User: Which surface of the target does this nanobody cover? The target is a restriction endonuclease from Rufibacter tibetensis, possibly just one domain of it.

Target: MAKRIRKKEESADPVCALCEREVGFTTLHHLVPREEGGKHGPTAPLCQPCHSTIHLTFTNKELAVLYNSIPALREAEELQKYLHWVRTKRLDKITNRRGKRK

Starting nanobody: QVQLVESGGGLVQAGGSLRLSCTASGRTFNILAMAWFRQAPGKEREFLATVRWGTGKTYYMDSVKGRFTISRDKGKNTVYLQMDSLKPEDTAVYYCTALIRTRGVREYWGQGTQVTVSS

The predicted pose of the binder on its target:
Amino acid sequence: MAKRIRKKEESADPVCALCEREVGFTTLHHLVPREEGGKHGPTAPLCQPCHSTIHLTFTNKELAVLYNSIPALREAEELQKYLHWVRTKRLDKITNRRGKRK
Amino acid sequence: QVQLVESGGGLVQAGGSLRLSCTASGRTFNILAMAWFRQAPGKEREFLATVRWGTGKTYYMDSVKGRFTISRDKGKNTVYLQMDSLKPEDTAVYYCTALIRTRGVREYWGQGTQVTVSS
């Protein structure tokens, strides 16, 4: 008798791979951007604030060469202020860009 | 001001091996990573592999994983690409790049070295 995994996501809210908060929604980030050949490579689920921030902070070449893993992104000097902020502030499980400017 | 000079390219038979080198000179105090790209005629430039300068951690694209090995020698400011089990489709100009912390991150590129793999 096999356990059925329910389609509904009530089993757990997704967790952002970068900031590690439980959030209402994630999107997949290609660790090496498509533009640098990563279309079929590994992905990580990120909340919208994290996903937007890394693409506003780094070029595609920087992502491919320097920040092609979640641990590398967490160590990036350019993200430290943001990561301290997002971890010390409670954000809603669902974050949309329009409602979270500031 | 940083210059990157690649060497080690050449002609090799399919199944053979080559080792590329790339030496960085100039203002190289804060190298973050060095990486290899290649470009075959008529194709877009392709990222292959990178090595983090401080930790030595590496990353490989699937197209070369298992056949190519990136390594570095910090004392010589040199990155290497060991290429094994070479195939004709590996024929390309191979470019070295370095990402260096200044005020921001600056990227530097070598002039490239030709690798030709005959069948």
């Amino acid at each position: 008798m096999a356990k059925r995994i329910r389609k509904k996501e009530e089993s757990a809210d997704p967790v952002c791979a970068l900031c590690e908060r439980e959030v209402g929604f994630t999107t997949l980030h290609h660790l090496v951007p498509r533009e640098e050949g990563g279309k079929h490579g590994p992905t990580a689920p990120l909340c919208q604030p994290c996903h937007s921030t890394i693409h506003l902070t780094f070029t595609n070449k920087e992502l491919a060469v320097l920040y092609n893993s979640i641990p590398a992104l967490r160590e990036a000097e350019e993200l430290q202020k943001y990561l301290h902020w997002v971890r010390t502030k409670r954000l809603d499980k669902i974050t949309n860009r329009r409602g979270k400017r500031k | 001001q940083v210059q990157l000079v690649e060497s080690g390219g050449g002609l090799v038979q399919a199944g053979g091996s080559l080792r590329l080198s790339c030496t960085a000179s100039g203002r190289t105090f804060n190298i973050l990573a060095m990486a290899w790209f290649r470009q075959a005629p008529g194709k877009e430039r392709e990222f292959l592999a990178t090595v983090r300068w401080g930790t030595g951690k590496t990353y490989y694209m699937d197209s070369v994983k298992g056949r190519f090995t990136i390594s570095r020698d910090k004392g010589k400011n040199t990155v290497y690409l060991q290429m094994d089990s070479l195939k004709p489709e590996d024929t390309a100009v191979y470019y070295c790049t370095a990402l260096i912390r200044t005020r921001g991150v600056r990227e530097y590129w070598g002039q490239g070295t030709q690798v030709t793999v005959s069948s």

Reply: It covers a helical stretch of the target, including Lys61, Glu62 and the hydrophobic Ala64, Val65 and Leu66. It also reaches loop residues Val32, Gly37 and Asn68, and the acidic pair Glu77 and Glu78. Numbering runs sequentially along each chain, without an antibody scheme. All structures and binding outcomes here are computational estimates, and none has been measured.

User: What does Thr50→Asn do in the binder's CDR2?

Reply: It is predicted to weaken binding. Thr50 rests against the target's Val65 and hydrogen-bonds to its backbone, while the asparagine variant has no reliable placement. Threonine's compact pairing of methyl and hydroxyl probably suits both jobs. The starting sequence remains the working design.

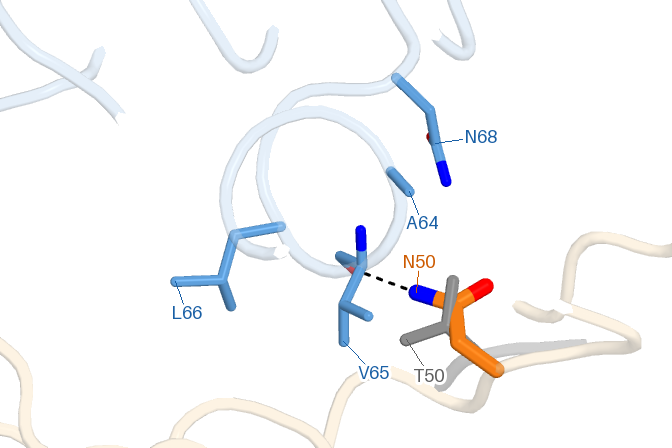
Thr50→Asn near Val65 and Leu66, with the old side chain gray, the new one orange and target residues blue. These views use one predicted model apiece and draw its polar contacts as dashes; only those that persist from model to model count as bonds in the text.

User: And Ala33→Ile, in CDR1?

Reply: The predicted effect is strongly negative. Ala33 touches the target's Leu66, and with isoleucine the model cannot settle on a bound arrangement. There may be too little room for a branched side chain, so alanine stays.

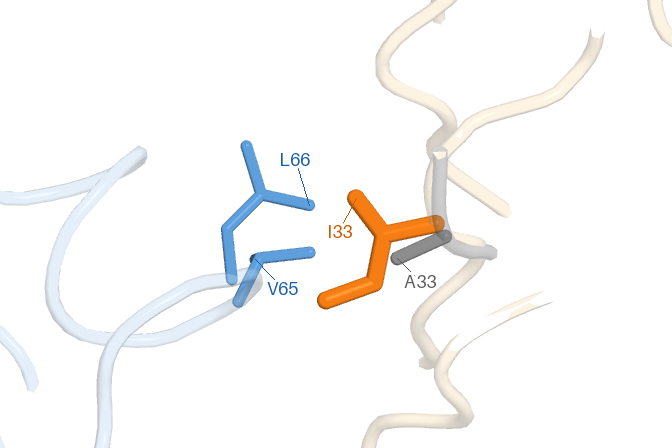
Ala33→Ile laid onto the earlier design's pose, beside the target's Val65 and Leu66.

User: How does Arg106→Lys fare in CDR3?

Reply: It is superior by the score and joins the working design. Neither side chain holds a steady contact with the target. Elsewhere, binder Phe47 gains contact with target Val65, and binder Val105 with target Leu66. The benefit may be indirect, perhaps through a shift in the loop.

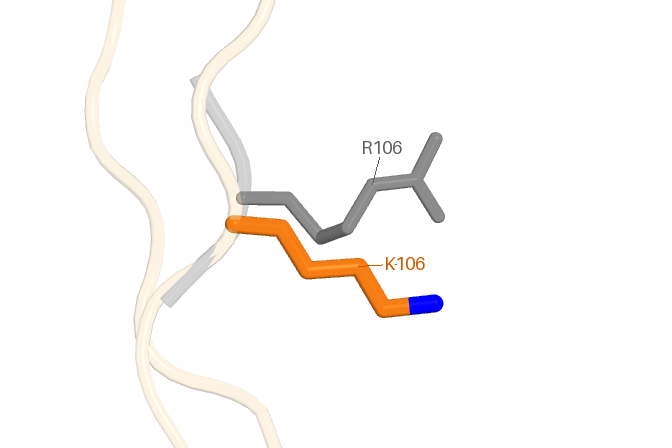
Arg106→Lys, with no target residue close enough to be drawn.

User: What about Leu32→Arg in CDR1?

Reply: That variant is much less likely to bind, by the model. Leu32 lies against the target's Leu66, whereas arginine leaves the complex uncertain. A charged group is probably a poor partner for this nonpolar spot, and leucine is kept.

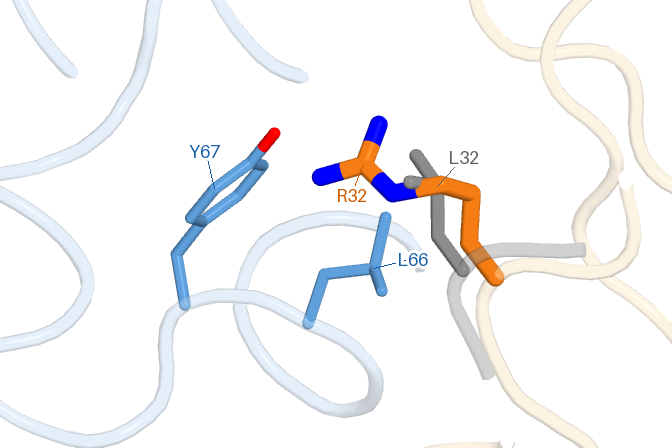
Leu32→Arg beside the target's Leu66 and Tyr67.

User: What happens with Tyr59→Leu in CDR2?

Reply: It is expected to hurt badly. The tyrosine leans on the target's Val32 and Asn68, and no dependable pose emerges with leucine. A branched aliphatic group may be unable to stand in for a flat ring with a polar edge. Tyrosine stays.

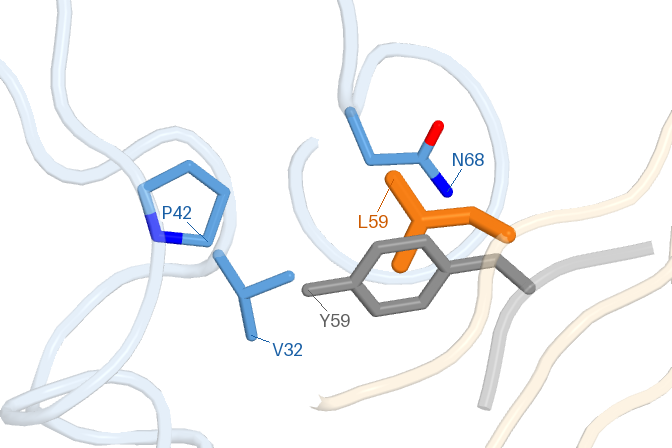
Tyr59→Leu near the target's Val32, Pro42 and Asn68.

User: And Arg52→Trp, in the same loop?

Reply: By the score it is far inferior, and it is dropped. Arg52 hydrogen-bonds to the backbone of the target's Leu66. The tryptophan variant cannot be placed with confidence, possibly because its rigid, bulky ring fits poorly where a flexible chain reaches in.

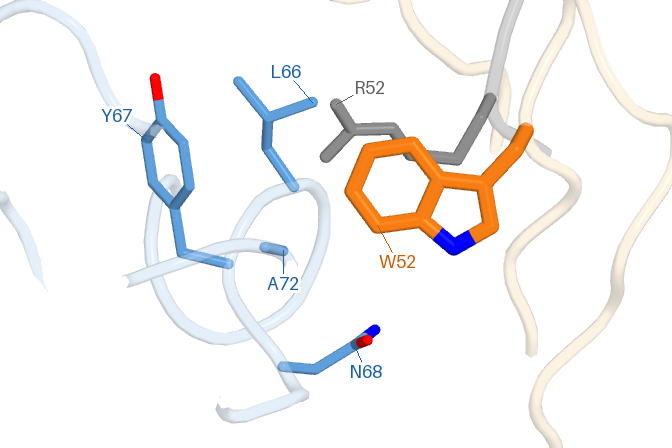
Arg52→Trp near the target's Leu66, Tyr67, Asn68 and Ala72.

User: What does Val105→Phe do in CDR3?

Reply: It is predicted to weaken binding sharply. Val105 sits against the target's Leu66, but with phenylalanine the docking becomes unreliable. Both are hydrophobic, so the ring's size or shape is the likely problem. The working design keeps valine.

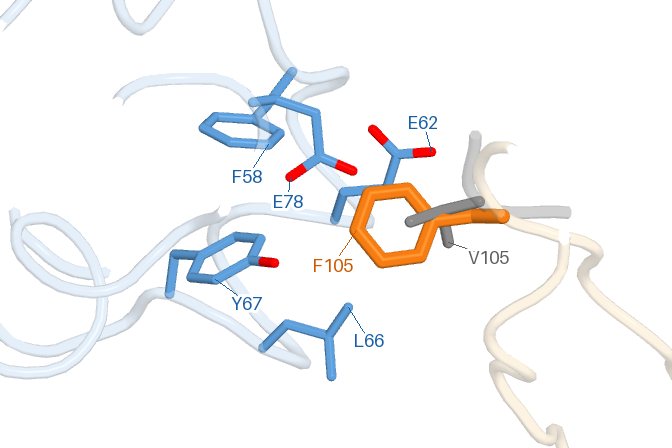
Val105→Phe among the target's Phe58, Glu62, Leu66 and Tyr67.

User: How about Thr50→Gln?

Reply: The predicted effect is heavily negative, so threonine stays. No trustworthy pose replaces its hydrogen bond and nonpolar contact with the target's Val65. As with asparagine, a polar amide seems unable to substitute for threonine's short, branched shape.

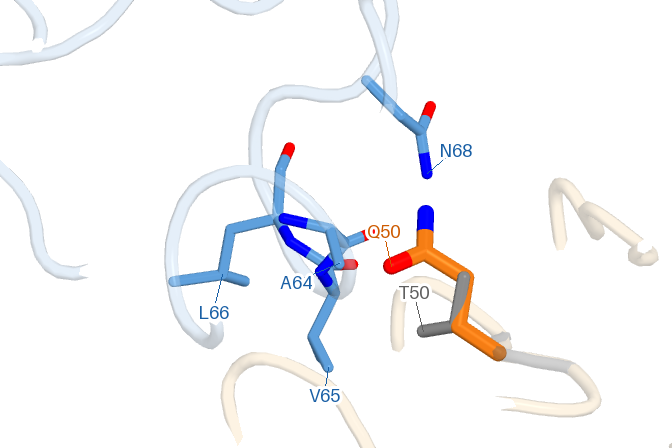
Thr50→Gln laid onto the earlier design's pose, near the target's Ala64, Val65, Leu66 and Asn68.

User: And Val105→Ile?

Reply: This one is more likely to bind, by the model, and is carried forward alongside Lys106. Isoleucine keeps valine's contact with the target's Leu66 and also touches Glu62. One extra carbon plausibly fills available space while preserving the branching that phenylalanine lacks.

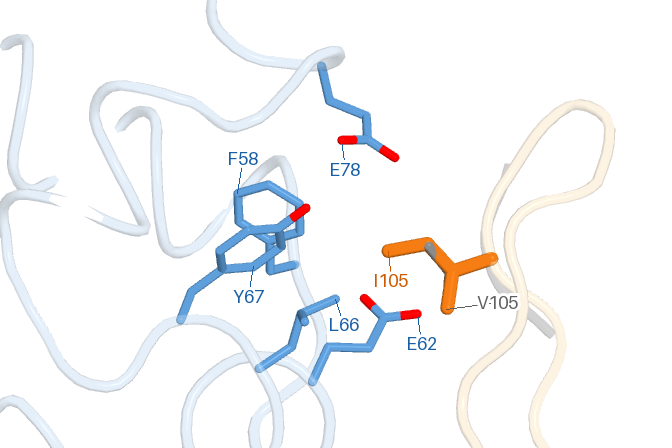
Val105→Ile among the target's Phe58, Glu62, Leu66 and Tyr67.

User: What does the next round, Arg101→Lys in CDR3, give?

Reply: It is expected to hurt considerably. Arg101 lies along the target's Glu77 and forms salt bridges with both Glu77 and Glu78, while lysine bridges only to Glu78. The charge is the same, but arginine's broad guanidinium group seems better able to engage two carboxylates. Arginine is retained.

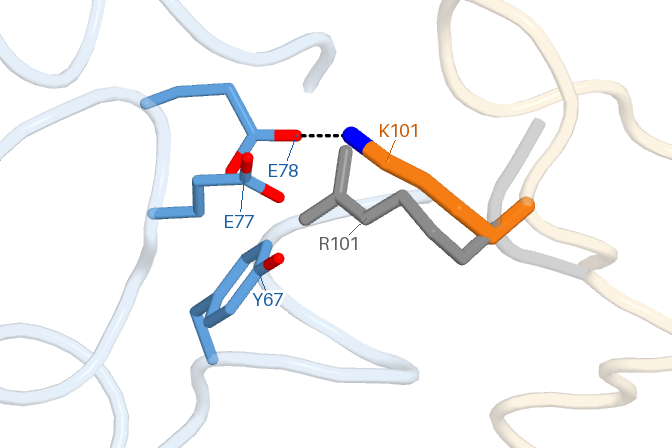
Arg101→Lys near the target's Tyr67, Glu77 and Glu78.

User: What about Leu99→Phe, also in CDR3?

Reply: It is predicted to strengthen binding. Leucine touches the target's Glu62, Val65 and Leu66, and phenylalanine keeps these while adding Lys61. The wider ring probably covers more of the helix, including the nonpolar stems of its charged residues. The working design now carries Phe99, Ile105 and Lys106.

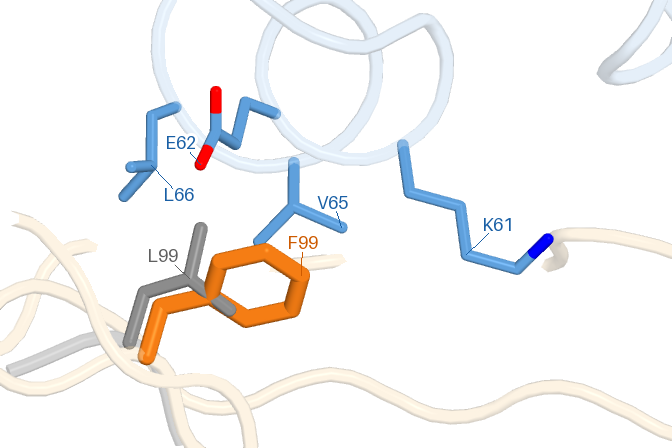
Leu99→Phe beside the target's Lys61, Glu62, Val65 and Leu66.

User: How does Asn30→Gly do in CDR1?

Reply: The predicted effect is about neutral, so it is not adopted. Neither residue engages the target steadily. Binder Arg101 loses its close packing against target Glu77, with no evident cost.

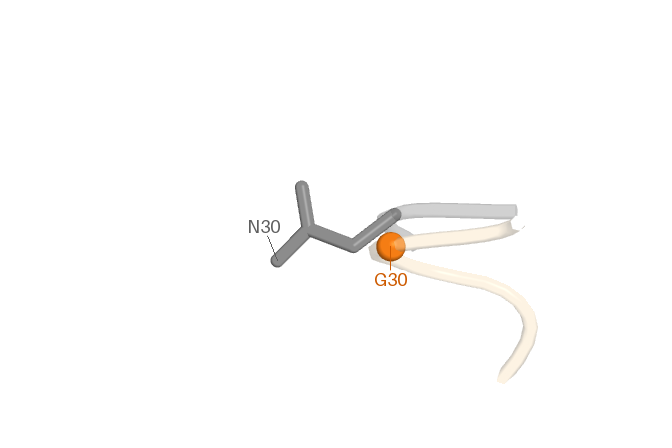
Asn30→Gly, with no target residue near enough to be drawn.

User: And Arg52→Gln?

Reply: It is roughly level by the score, and arginine stays. The hydrogen bond to the target's backbone moves from Leu66 to Val65. This suggests that a flexible hydrogen-bonding side chain is enough here, even without a positive charge.

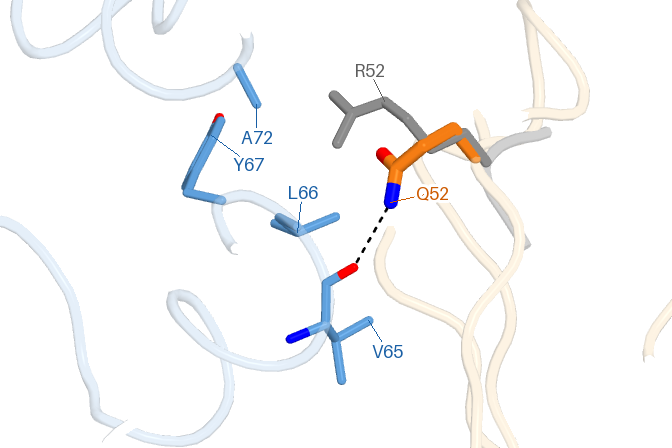
Arg52→Gln near the target's Val65, Leu66, Tyr67 and Ala72.

User: What does Glu107→Asp do in CDR3?

Reply: It is expected neither to help nor to hurt, and is left out. Glu107 only grazes the target's Lys61, and the shorter aspartate makes no lasting contact. That marginal touch apparently contributes little.

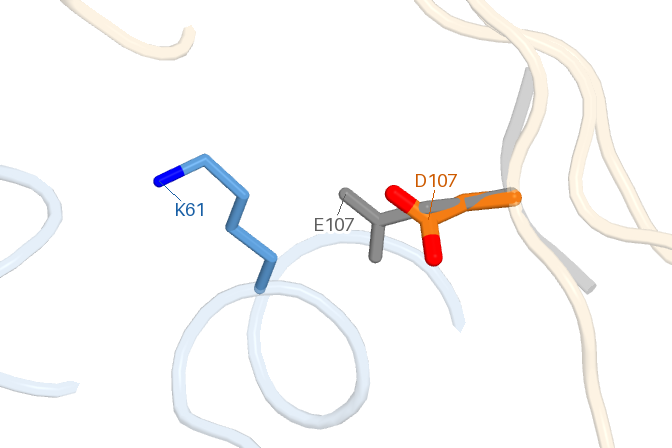
Glu107→Asp near the target's Lys61.

User: How about Tyr59→His?

Reply: It is about as likely to bind, by the model, so tyrosine remains. Histidine preserves the contacts with the target's Val32 and Asn68, and binder Arg52 gains packing against target Leu66. Set beside the leucine result, this points to a preference for a flat, partly polar ring.

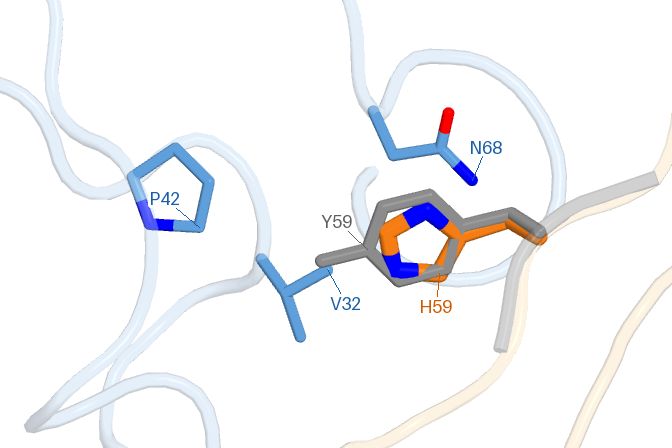
Tyr59→His near the target's Val32, Pro42 and Asn68.

User: What happens with Arg52→Lys?

Reply: Predicted binding is essentially unchanged, as is the working design. Lysine keeps the hydrogen bond to the backbone of the target's Leu66 and also rests against that residue, while binder Arg101 loses its packing on target Glu77. Again, a slender, flexible donor seems sufficient.

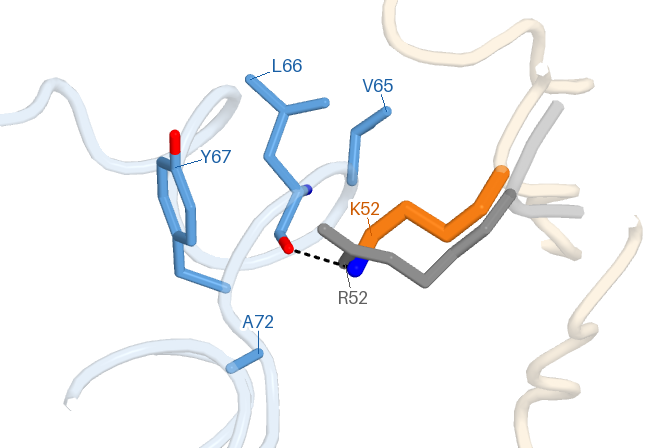
Arg52→Lys near the target's Val65, Leu66, Tyr67 and Ala72.

User: And Phe29→Ser in CDR1?

Reply: The two designs are comparable by the score, and phenylalanine stays. Neither residue has a persistent contact with the target, which may be why so large a change in size matters so little.

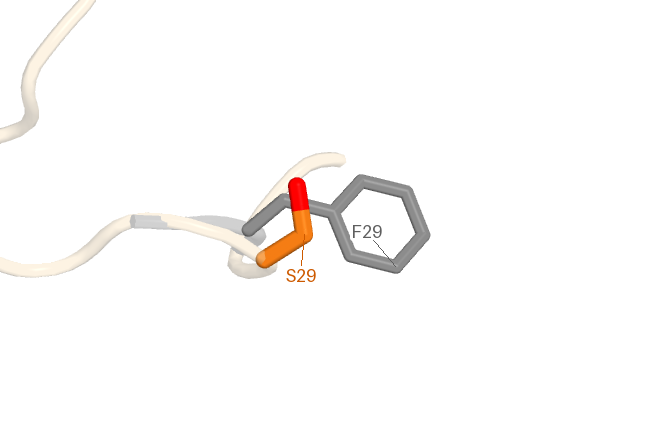
Phe29→Ser, with no target residue within drawing range.

User: What does Thr50→Asp do?

Reply: The predicted effect is markedly negative, and threonine is kept. Aspartate still touches the target's Val65, but trades the hydrogen bond to its backbone for one to Asn68. Binder Arg52 also gains packing against target Leu66. These gains apparently cannot replace threonine's fit, and a charge beside a hydrophobic patch may add a penalty.

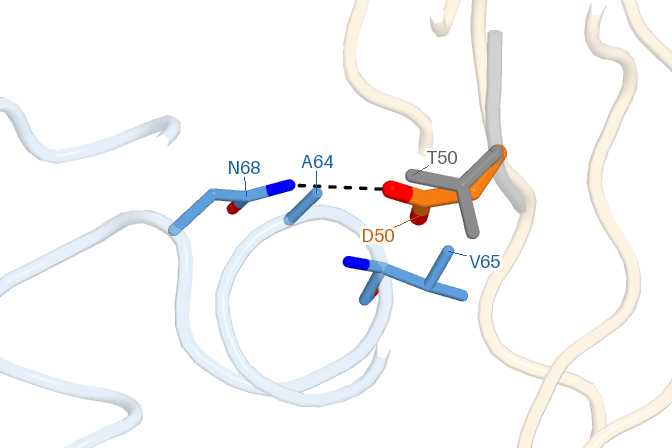
Thr50→Asp near the target's Ala64, Val65 and Asn68.

User: Which design comes out best overall?

Reply: The one combining Arg106→Lys, Val105→Ile and Leu99→Phe, all in CDR3. It is far superior to the start by the score, and its interface is predicted with confidence.

Final nanobody: QVQLVESGGGLVQAGGSLRLSCTASGRTFNILAMAWFRQAPGKEREFLATVRWGTGKTYYMDSVKGRFTISRDKGKNTVYLQMDSLKPEDTAVYYCTAFIRTRGIKEYWGQGTQVTVSS

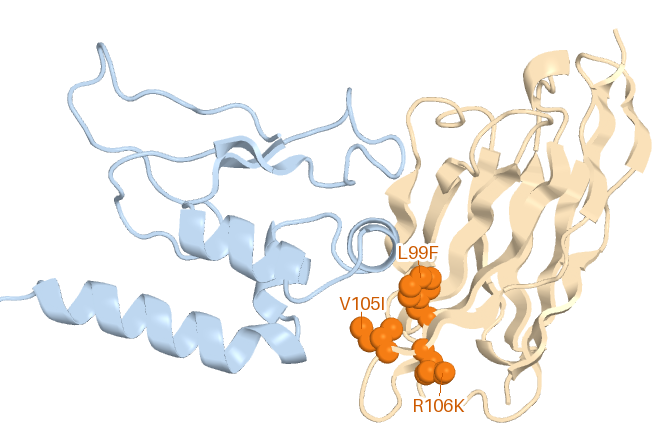
The whole final complex, with the target pale blue, the binder pale orange and the side chains that differ from the start as orange spheres.

User: So what does this target want from a binder?

Reply: The predictions favor well-fitted nonpolar cover over the target's Val65 and Leu66. On the binder, that means leucine at 32, an aromatic ring at 99 and a branched aliphatic side chain at 105, preferably isoleucine. Binder Ala35, Phe37, Phe47, Met61 and Trp109 complete the modelled interface, though no round tests them. Lysine is preferred at 106, for reasons the contacts do not settle.

Around that core, the model favors binder Thr50 against the target's Val65 backbone, and binder Arg101 bridging target Glu77 and Glu78. Binder position 52 accepts arginine, lysine or glutamine as a flexible donor, and position 59 accepts tyrosine or histidine against target Val32 and Asn68. The changes tried at binder positions 29, 30 and 107 make little difference.

The predictions argue against extra bulk at binder position 33, large rings at 52 or 105, arginine at 32, leucine at 59, lysine at 101, and an amide or acid in place of Thr50.